Engineer: A phenylalanine on a helix, beside a patch of nonpolar strand and loop residues, marks this site on CheW from Thioalkalivibrio.

The target sequence is: MKIERSTPYALLASLDREGRRVNRELRRDIGTGWRGVLLRVADFRFLVDMDSIAEVADPLSLTRVPLADPAVLGVGNLRGLVLPVFDMGKLLLDVPLPHDAAGQRVVVAPQGHGMAGLLVSQVEGMRRCIPSQRRLQVSVPDRVRPFITGGFDLGHRLHPVLDLDLLLNDTNRFAGMELAGASNTEQTATAV

The starting design, a 64-residue minibinder, is: MELRLLEELDDDKNNLRMVEEEDGDRIIIYVSLADDPDPYVAFRFRKDKDSGTYKFINFRPRRR

Modelled complex:
Amino acid sequence: MKIERSTPYALLASLDREGRRVNRELRRDIGTGWRGVLLRVADFRFLVDMDSIAEVADPLSLTRVPLADPAVLGVGNLRGLVLPVFDMGKLLLDVPLPHDAAGQRVVVAPQGHGMAGLLVSQVEGMRRCIPSQRRLQVSVPDRVRPFITGGFDLGHRLHPVLDLDLLLNDTNRFAGMELAGASNTEQTATAV
Amino acid sequence: MELRLLEELDDDKNNLRMVEEEDGDRIIIYVSLADDPDPYVAFRFRKDKDSGTYKFINFRPRRR
């Protein structure tokens, strides 16, 4: 099966040029496999279902929200879309990403009745993953584990699959009060 | 408890409007387009009685 909706965003198409040899594998596996986008967040890499991503954008000008949790970078206007943007390093790993680092992108994904943007360190392209590569158990930090739905063994690497829908709808992580703020005596922060 | 408008702000750079509203021990910050209040994102905060500061509760984006 050939899917025209598999046309990547301009940025994803650009990154896929390095993986053009993967196209031979896709011809063999027509109609099978799972498409993941490889995201780098700080020193970790995660596969995310390509269908869970609405688009990948360049970092945009943000309006700060007073009093917001440190993971909230601000709100942007992406061609008329009012987009809250979060630091995925802070949100996922409690490790803030550097300001204005080269290669950063904003991954736009559905949340509730709208969209949210996630600042990542890099978008490293698309990977087609087939069932024989699937692994149900992967080793990840405890903080990340609630959002991991397994992984894929892509050659010599096992890449965890991060479910954006689980992350973006996690009341504890986004509430901030239970994880970072409400009872934060440092001991409480390490317990989550 | 009472709901009242605390502040309206426009950010011309991004064509966004921010409105703060107080509802009892909560503050809600709505961010929308400057000329269209729908779509928006709401950020919600609650006053902490011990510190007197406001703690983040959640955010709620809304599809256009």

Analyst: That phenylalanine is the target's F174, and the patch includes its V65, P66, L67, V75, P84 and F86. All structures and outcomes here are computed predictions, untested by experiment.

Engineer: The binder's F59, on strand 5, lies against target P84, F86, Q111 and F174. What does F59V do?

Analyst: Predicted binding is about the same, so the starting design stays. The pose shifts, and valine reaches only target P84 and F86. The phenyl ring's other contacts may add little, or the shift may compensate.

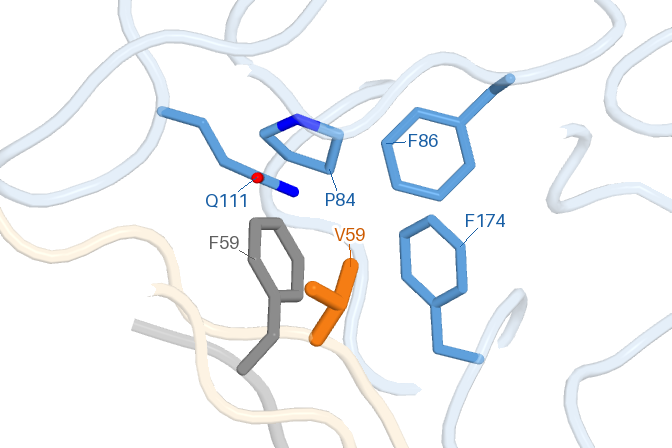
F59V beside target P84, F86, Q111 and F174, with the old side chain gray, the new one orange and target residues blue. Here and below, any dashes link polar atoms that lie close in one sampled model; only those that persist from model to model count as bonds in the text.

Engineer: What about N58S, F59W and P61V together? N58 has no stable contact, F59 sits as before, and P61 meets target Q111 and G114.

Analyst: This variant outperforms the start in silico and becomes the best design so far. In a shifted pose, W59 keeps the phenylalanine's partners and adds target A116 and L168. V61 touches target P84 and G114, and its backbone hydrogen-bonds to Q111 and the backbone of H113. The larger ring may fill more space, and replacing proline frees a backbone NH, but no single mutation can take the credit.

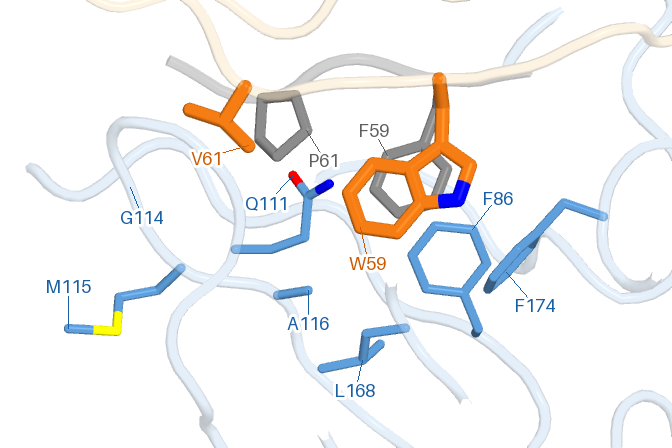
F59W and P61V with target F86, Q111, G114, A116, L168 and F174.

Engineer: With those carried forward, how does I27T fare? I27, on strand 3, rests on target L67.

Analyst: It comes out level in silico and is not kept. Threonine makes no lasting contact, which suggests that this touch on L67 is dispensable.

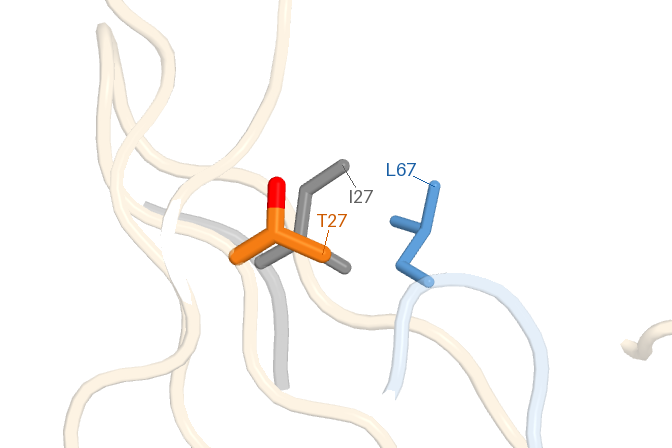
I27T beside target L67.

Engineer: Take F43Y, I57V and W59M together. F43, on strand 4, covers target V65, V72 and V75. I57 grazes target T171, F174 and A175, and W59 spans the surface around target F86.

Analyst: The combination is predicted to bind far worse and is dropped. There is no reliable pose to read contacts from, and this variant alone cannot say which mutation is responsible.

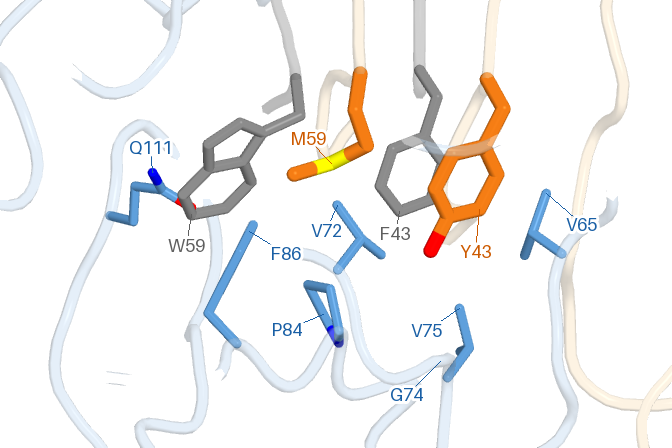
W59M and F43Y with target V65, V72, V75, P84, F86 and Q111.

Engineer: On strand 2, L16 sits against target V75. What happens with L16R?

Analyst: It underperforms badly in silico, so leucine stays. Arginine leaves V75 to hydrogen-bond with target T63, and the pose moves. Binder L33 and V41 gain contacts, but binder N14 loses its hydrogen bonds to target T63 and N77, and binder M18 leaves target V65. A long, charged side chain probably fits this nonpolar spot poorly.

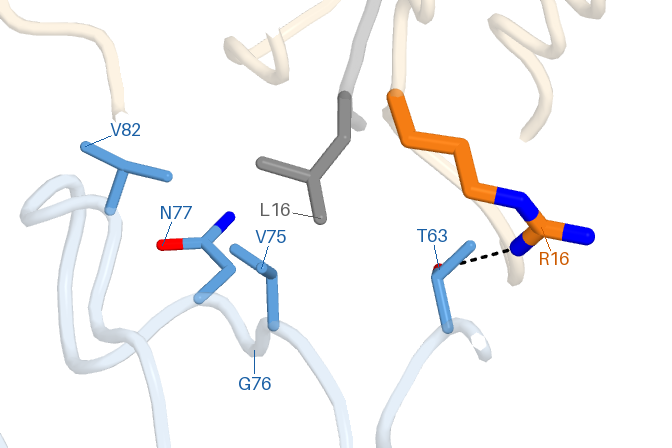
L16R with target T63, V75, G76, N77 and V82.

Engineer: And I57V alone, where the isoleucine brushes target T171, F174 and A175?

Analyst: Predicted binding hardly changes, and I57 remains. Valine still skims target F174 and A175, so the extra carbon seems to matter little at so light a contact.

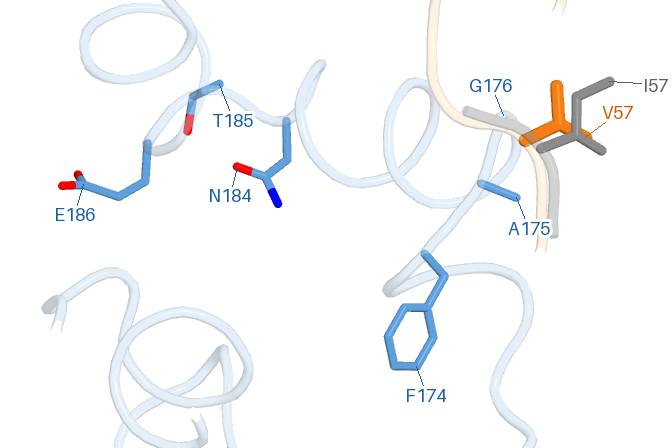
I57V near target F174, A175 and G176.

Engineer: What about F43Y alone, on the ring covering target V65, V72 and V75?

Analyst: It ties in silico with the best design so far, which keeps F43. Tyrosine covers the same residues, apparently with room for its hydroxyl. Since F43Y and I57V are each neutral, W59M is the likeliest cause of their joint variant's decline, though an effect of the combination remains possible.

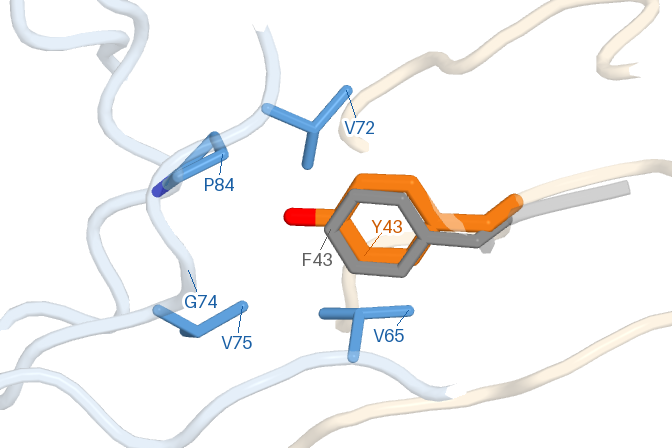
F43Y with target V65, V72, G74, V75 and P84.

Engineer: R62, at the end of strand 5, only just reaches target H113. How does R62L do?

Analyst: It is predicted to bind worse and is set aside. Leucine finds no stable partner and the pose shifts. Binder Y40 gains target V82, but binder V41 and V61 come off target P84, and W59 loses target L168. The cost may lie in that loosened packing nearby.

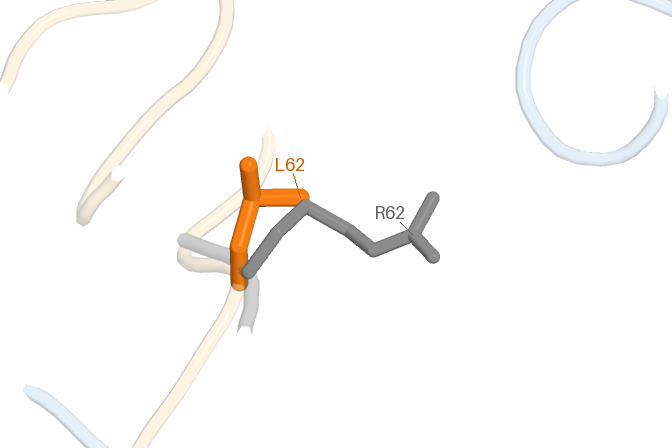
R62L, with the old binder laid onto the new pose and no target residue close enough to draw.

Engineer: And R62E, at that same glancing contact with target H113?

Analyst: Glutamate is predicted to bind better, and this becomes the best design so far. It too only grazes H113, so the contacts don't explain the gain. Longer-range electrostatics may favor a negative charge here, since removing the positive one with leucine does not help.

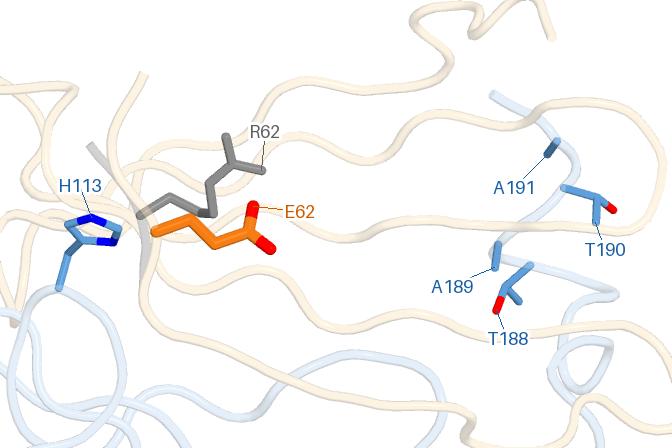
R62E with target H113, T188, A189, T190 and A191.

Engineer: V31, on strand 3, touches target V75. What comes of V31A?

Analyst: There is no real change in silico, and valine stays. Alanine still reaches V75, while binder M18 trades target P66 for V75, perhaps making up for the lost bulk.

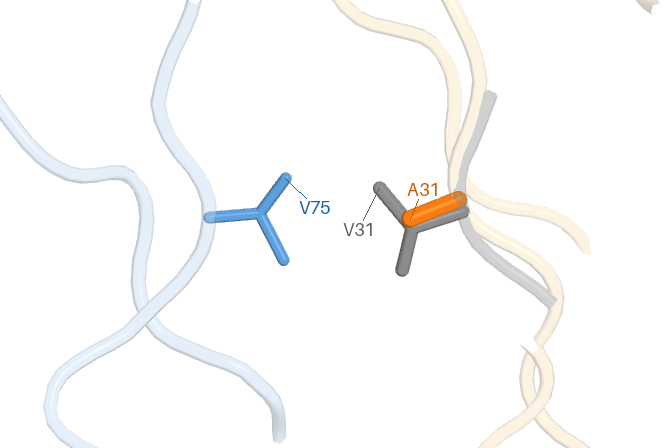
V31A beside target V75.

Engineer: Further along that strand, L33 leans on target G80. What about L33W?

Analyst: That variant is predicted to bind much worse and is not kept. Tryptophan touches target N77, G80 and V82 and hydrogen-bonds to the G80 backbone. However, binder N14 stops resting against target S61, and binder M18 loses target P66. The big ring may make its own contacts at the expense of the fit elsewhere.

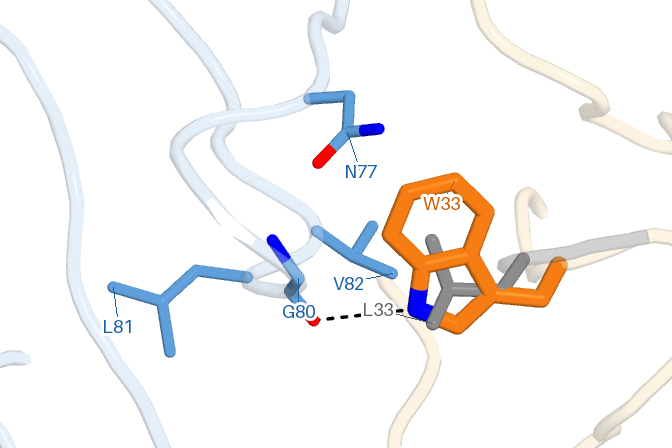
L33W with target N77, G80, L81 and V82, the old binder laid onto the new pose.

Engineer: Consider S32F, F45M and R60Y together. S32 skims target V82, F45 lies on target L67, and R60 brushes target Q111 and G112.

Analyst: In silico they underperform by a wide margin, and none is carried forward. M45 touches target L67 and A68, but neither new aromatic residue finds a steady partner. The pose shifts, with binder L9, Y40 and F43 gaining contacts as M18 and I29 leave target P66 and L33 leaves target G80. The rearrangement may be the cost, but it can't be pinned on one mutation.

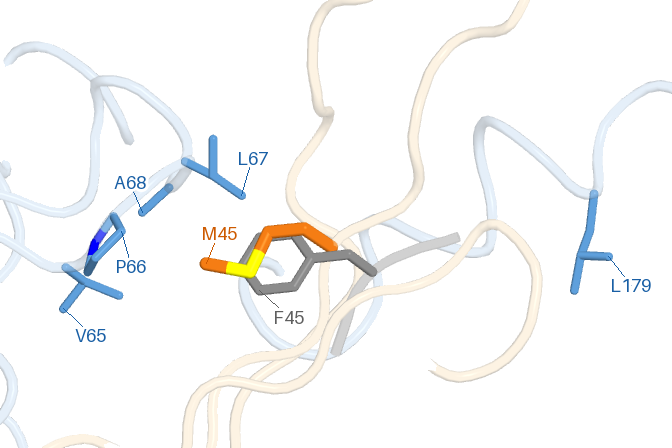
F45M with target V65, P66, L67 and A68.

Engineer: In the best design so far, L16 meets target V75 and G76. What does L16Y do?

Analyst: Tyrosine is predicted to bind far worse, so L16 remains. Like arginine, it ends up on target T63, and binder N14 again loses its hydrogen bonds to target T63 and N77. Both replacements are longer and more polar than leucine, which suggests that this spot needs a compact nonpolar side chain.

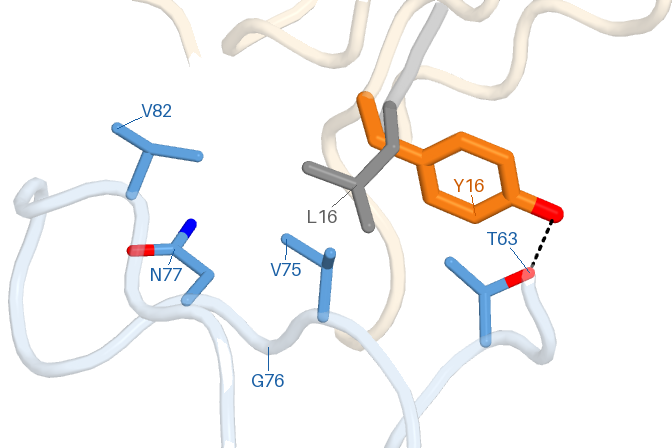
L16Y with target T63, V75, G76, N77 and V82.

Engineer: The binder's loop residue N14 hydrogen-bonds to target S61 and T63, and through its backbone to N77. How does N14R fare?

Analyst: The prediction is essentially unchanged, and N14 stays. Arginine keeps only the backbone bond to target N77. The side-chain bonds therefore look expendable, and losing the one to T63 is unlikely to explain the L16 results by itself.

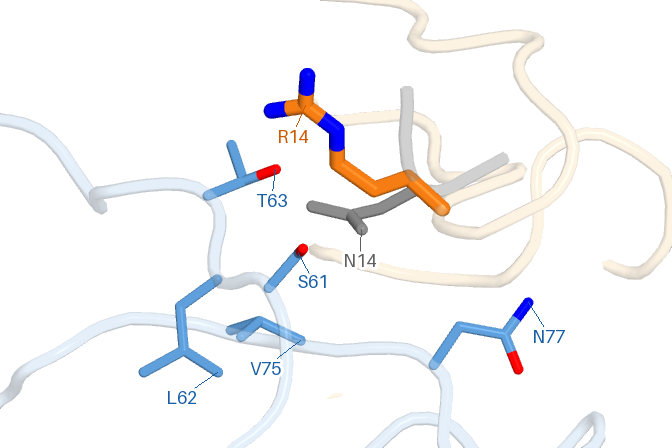
N14R with target S61, L62, T63 and N77.

Engineer: Y54, on strand 5, rests against target L67. What about Y54F?

Analyst: The two perform alike in silico, and tyrosine is retained. Phenylalanine makes the same contact, so the hydroxyl appears unimportant.

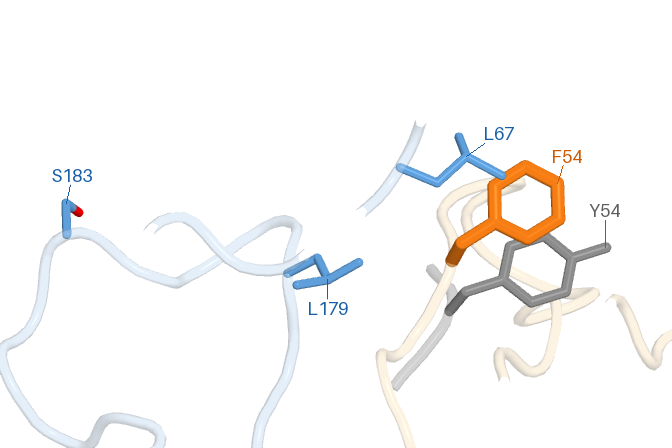
Y54F with target L67, L179 and S183.

Engineer: On the same strand, F56 touches target D69, V72 and F174. What happens with F56Q?

Analyst: It outperforms the best design so far in silico and takes its place. Glutamine gives up target V72, stays against D69, and hydrogen-bonds to the backbones of D69 and F174. Its amide probably satisfies polar backbone groups that a phenyl ring can only cover.

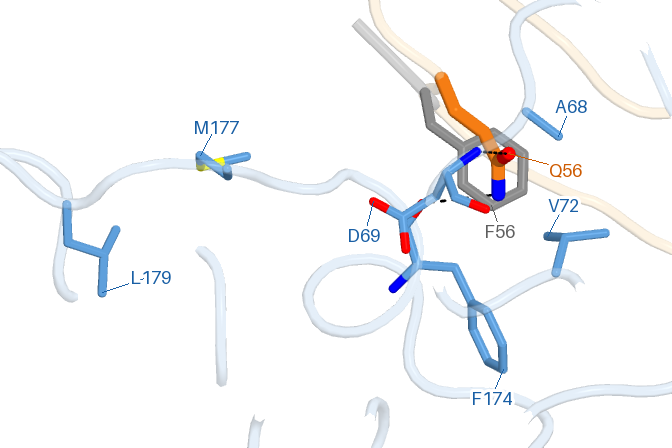
F56Q with target A68, D69, V72 and F174.

Engineer: R44, on strand 4, has no lasting contact with the target. And R44V?

Analyst: It is predicted to bind worse, so arginine stays. Valine has no stable contact either, but binder D11 loses its hydrogen bond and packing with target T63. The effect seems indirect, and the contacts don't show how it arises.

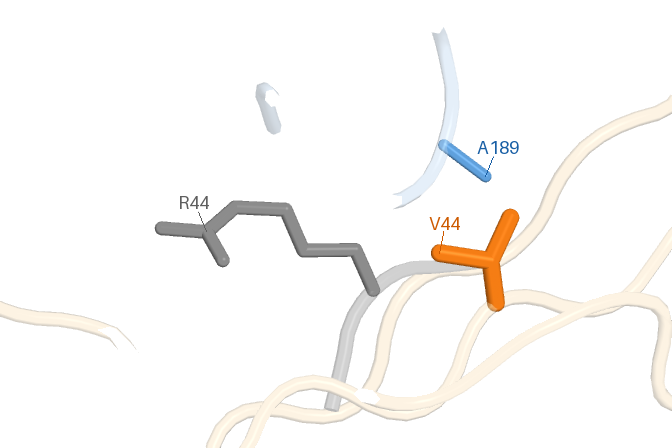
R44V near target A189.

Engineer: Which design is best overall?

Analyst: The one carrying N58S, F59W, P61V, R62E and F56Q. It is predicted to bind far better than the start, with a confidently modelled interface.

Its sequence is: MELRLLEELDDDKNNLRMVEEEDGDRIIIYVSLADDPDPYVAFRFRKDKDSGTYKQISWRVERR

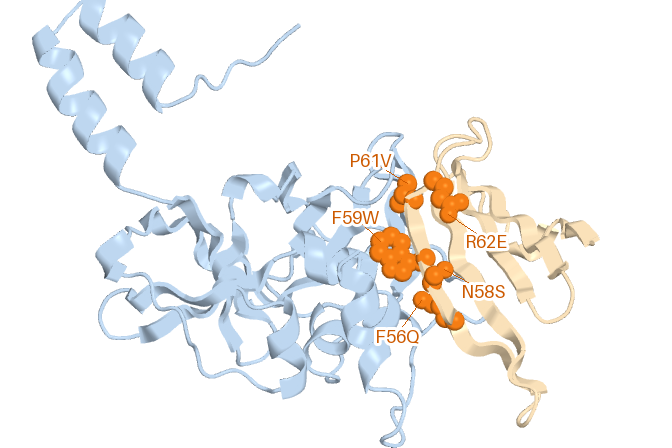
The whole final complex, with the target pale blue, the binder pale orange and side chains that differ from the start as orange spheres.

Engineer: So what does this target want from a binder?

Analyst: The predictions favor a nonpolar sheet face with polar residues at selected spots. Binder position 16 suits leucine against target V75 and G76, and position 43 accepts phenylalanine or tyrosine over target V65, V72 and V75. Binder M18 and I29 cover target V65 and P66. Tryptophan at 59, reaching target P84, F86, L168 and F174, and valine at 61, pairing its backbone with target H113, are favored as a set with S58. Position 56 prefers glutamine, bonded to the backbones of target D69 and F174, and position 62 prefers glutamate.

The predictions argue against long or polar replacements at binder position 16, tryptophan at 33, probably methionine at 59, and swapping the arginines at 44 or 62 for nonpolar residues. They also favor judging the whole interface, because a side chain can gain contacts of its own while the design as a whole does worse.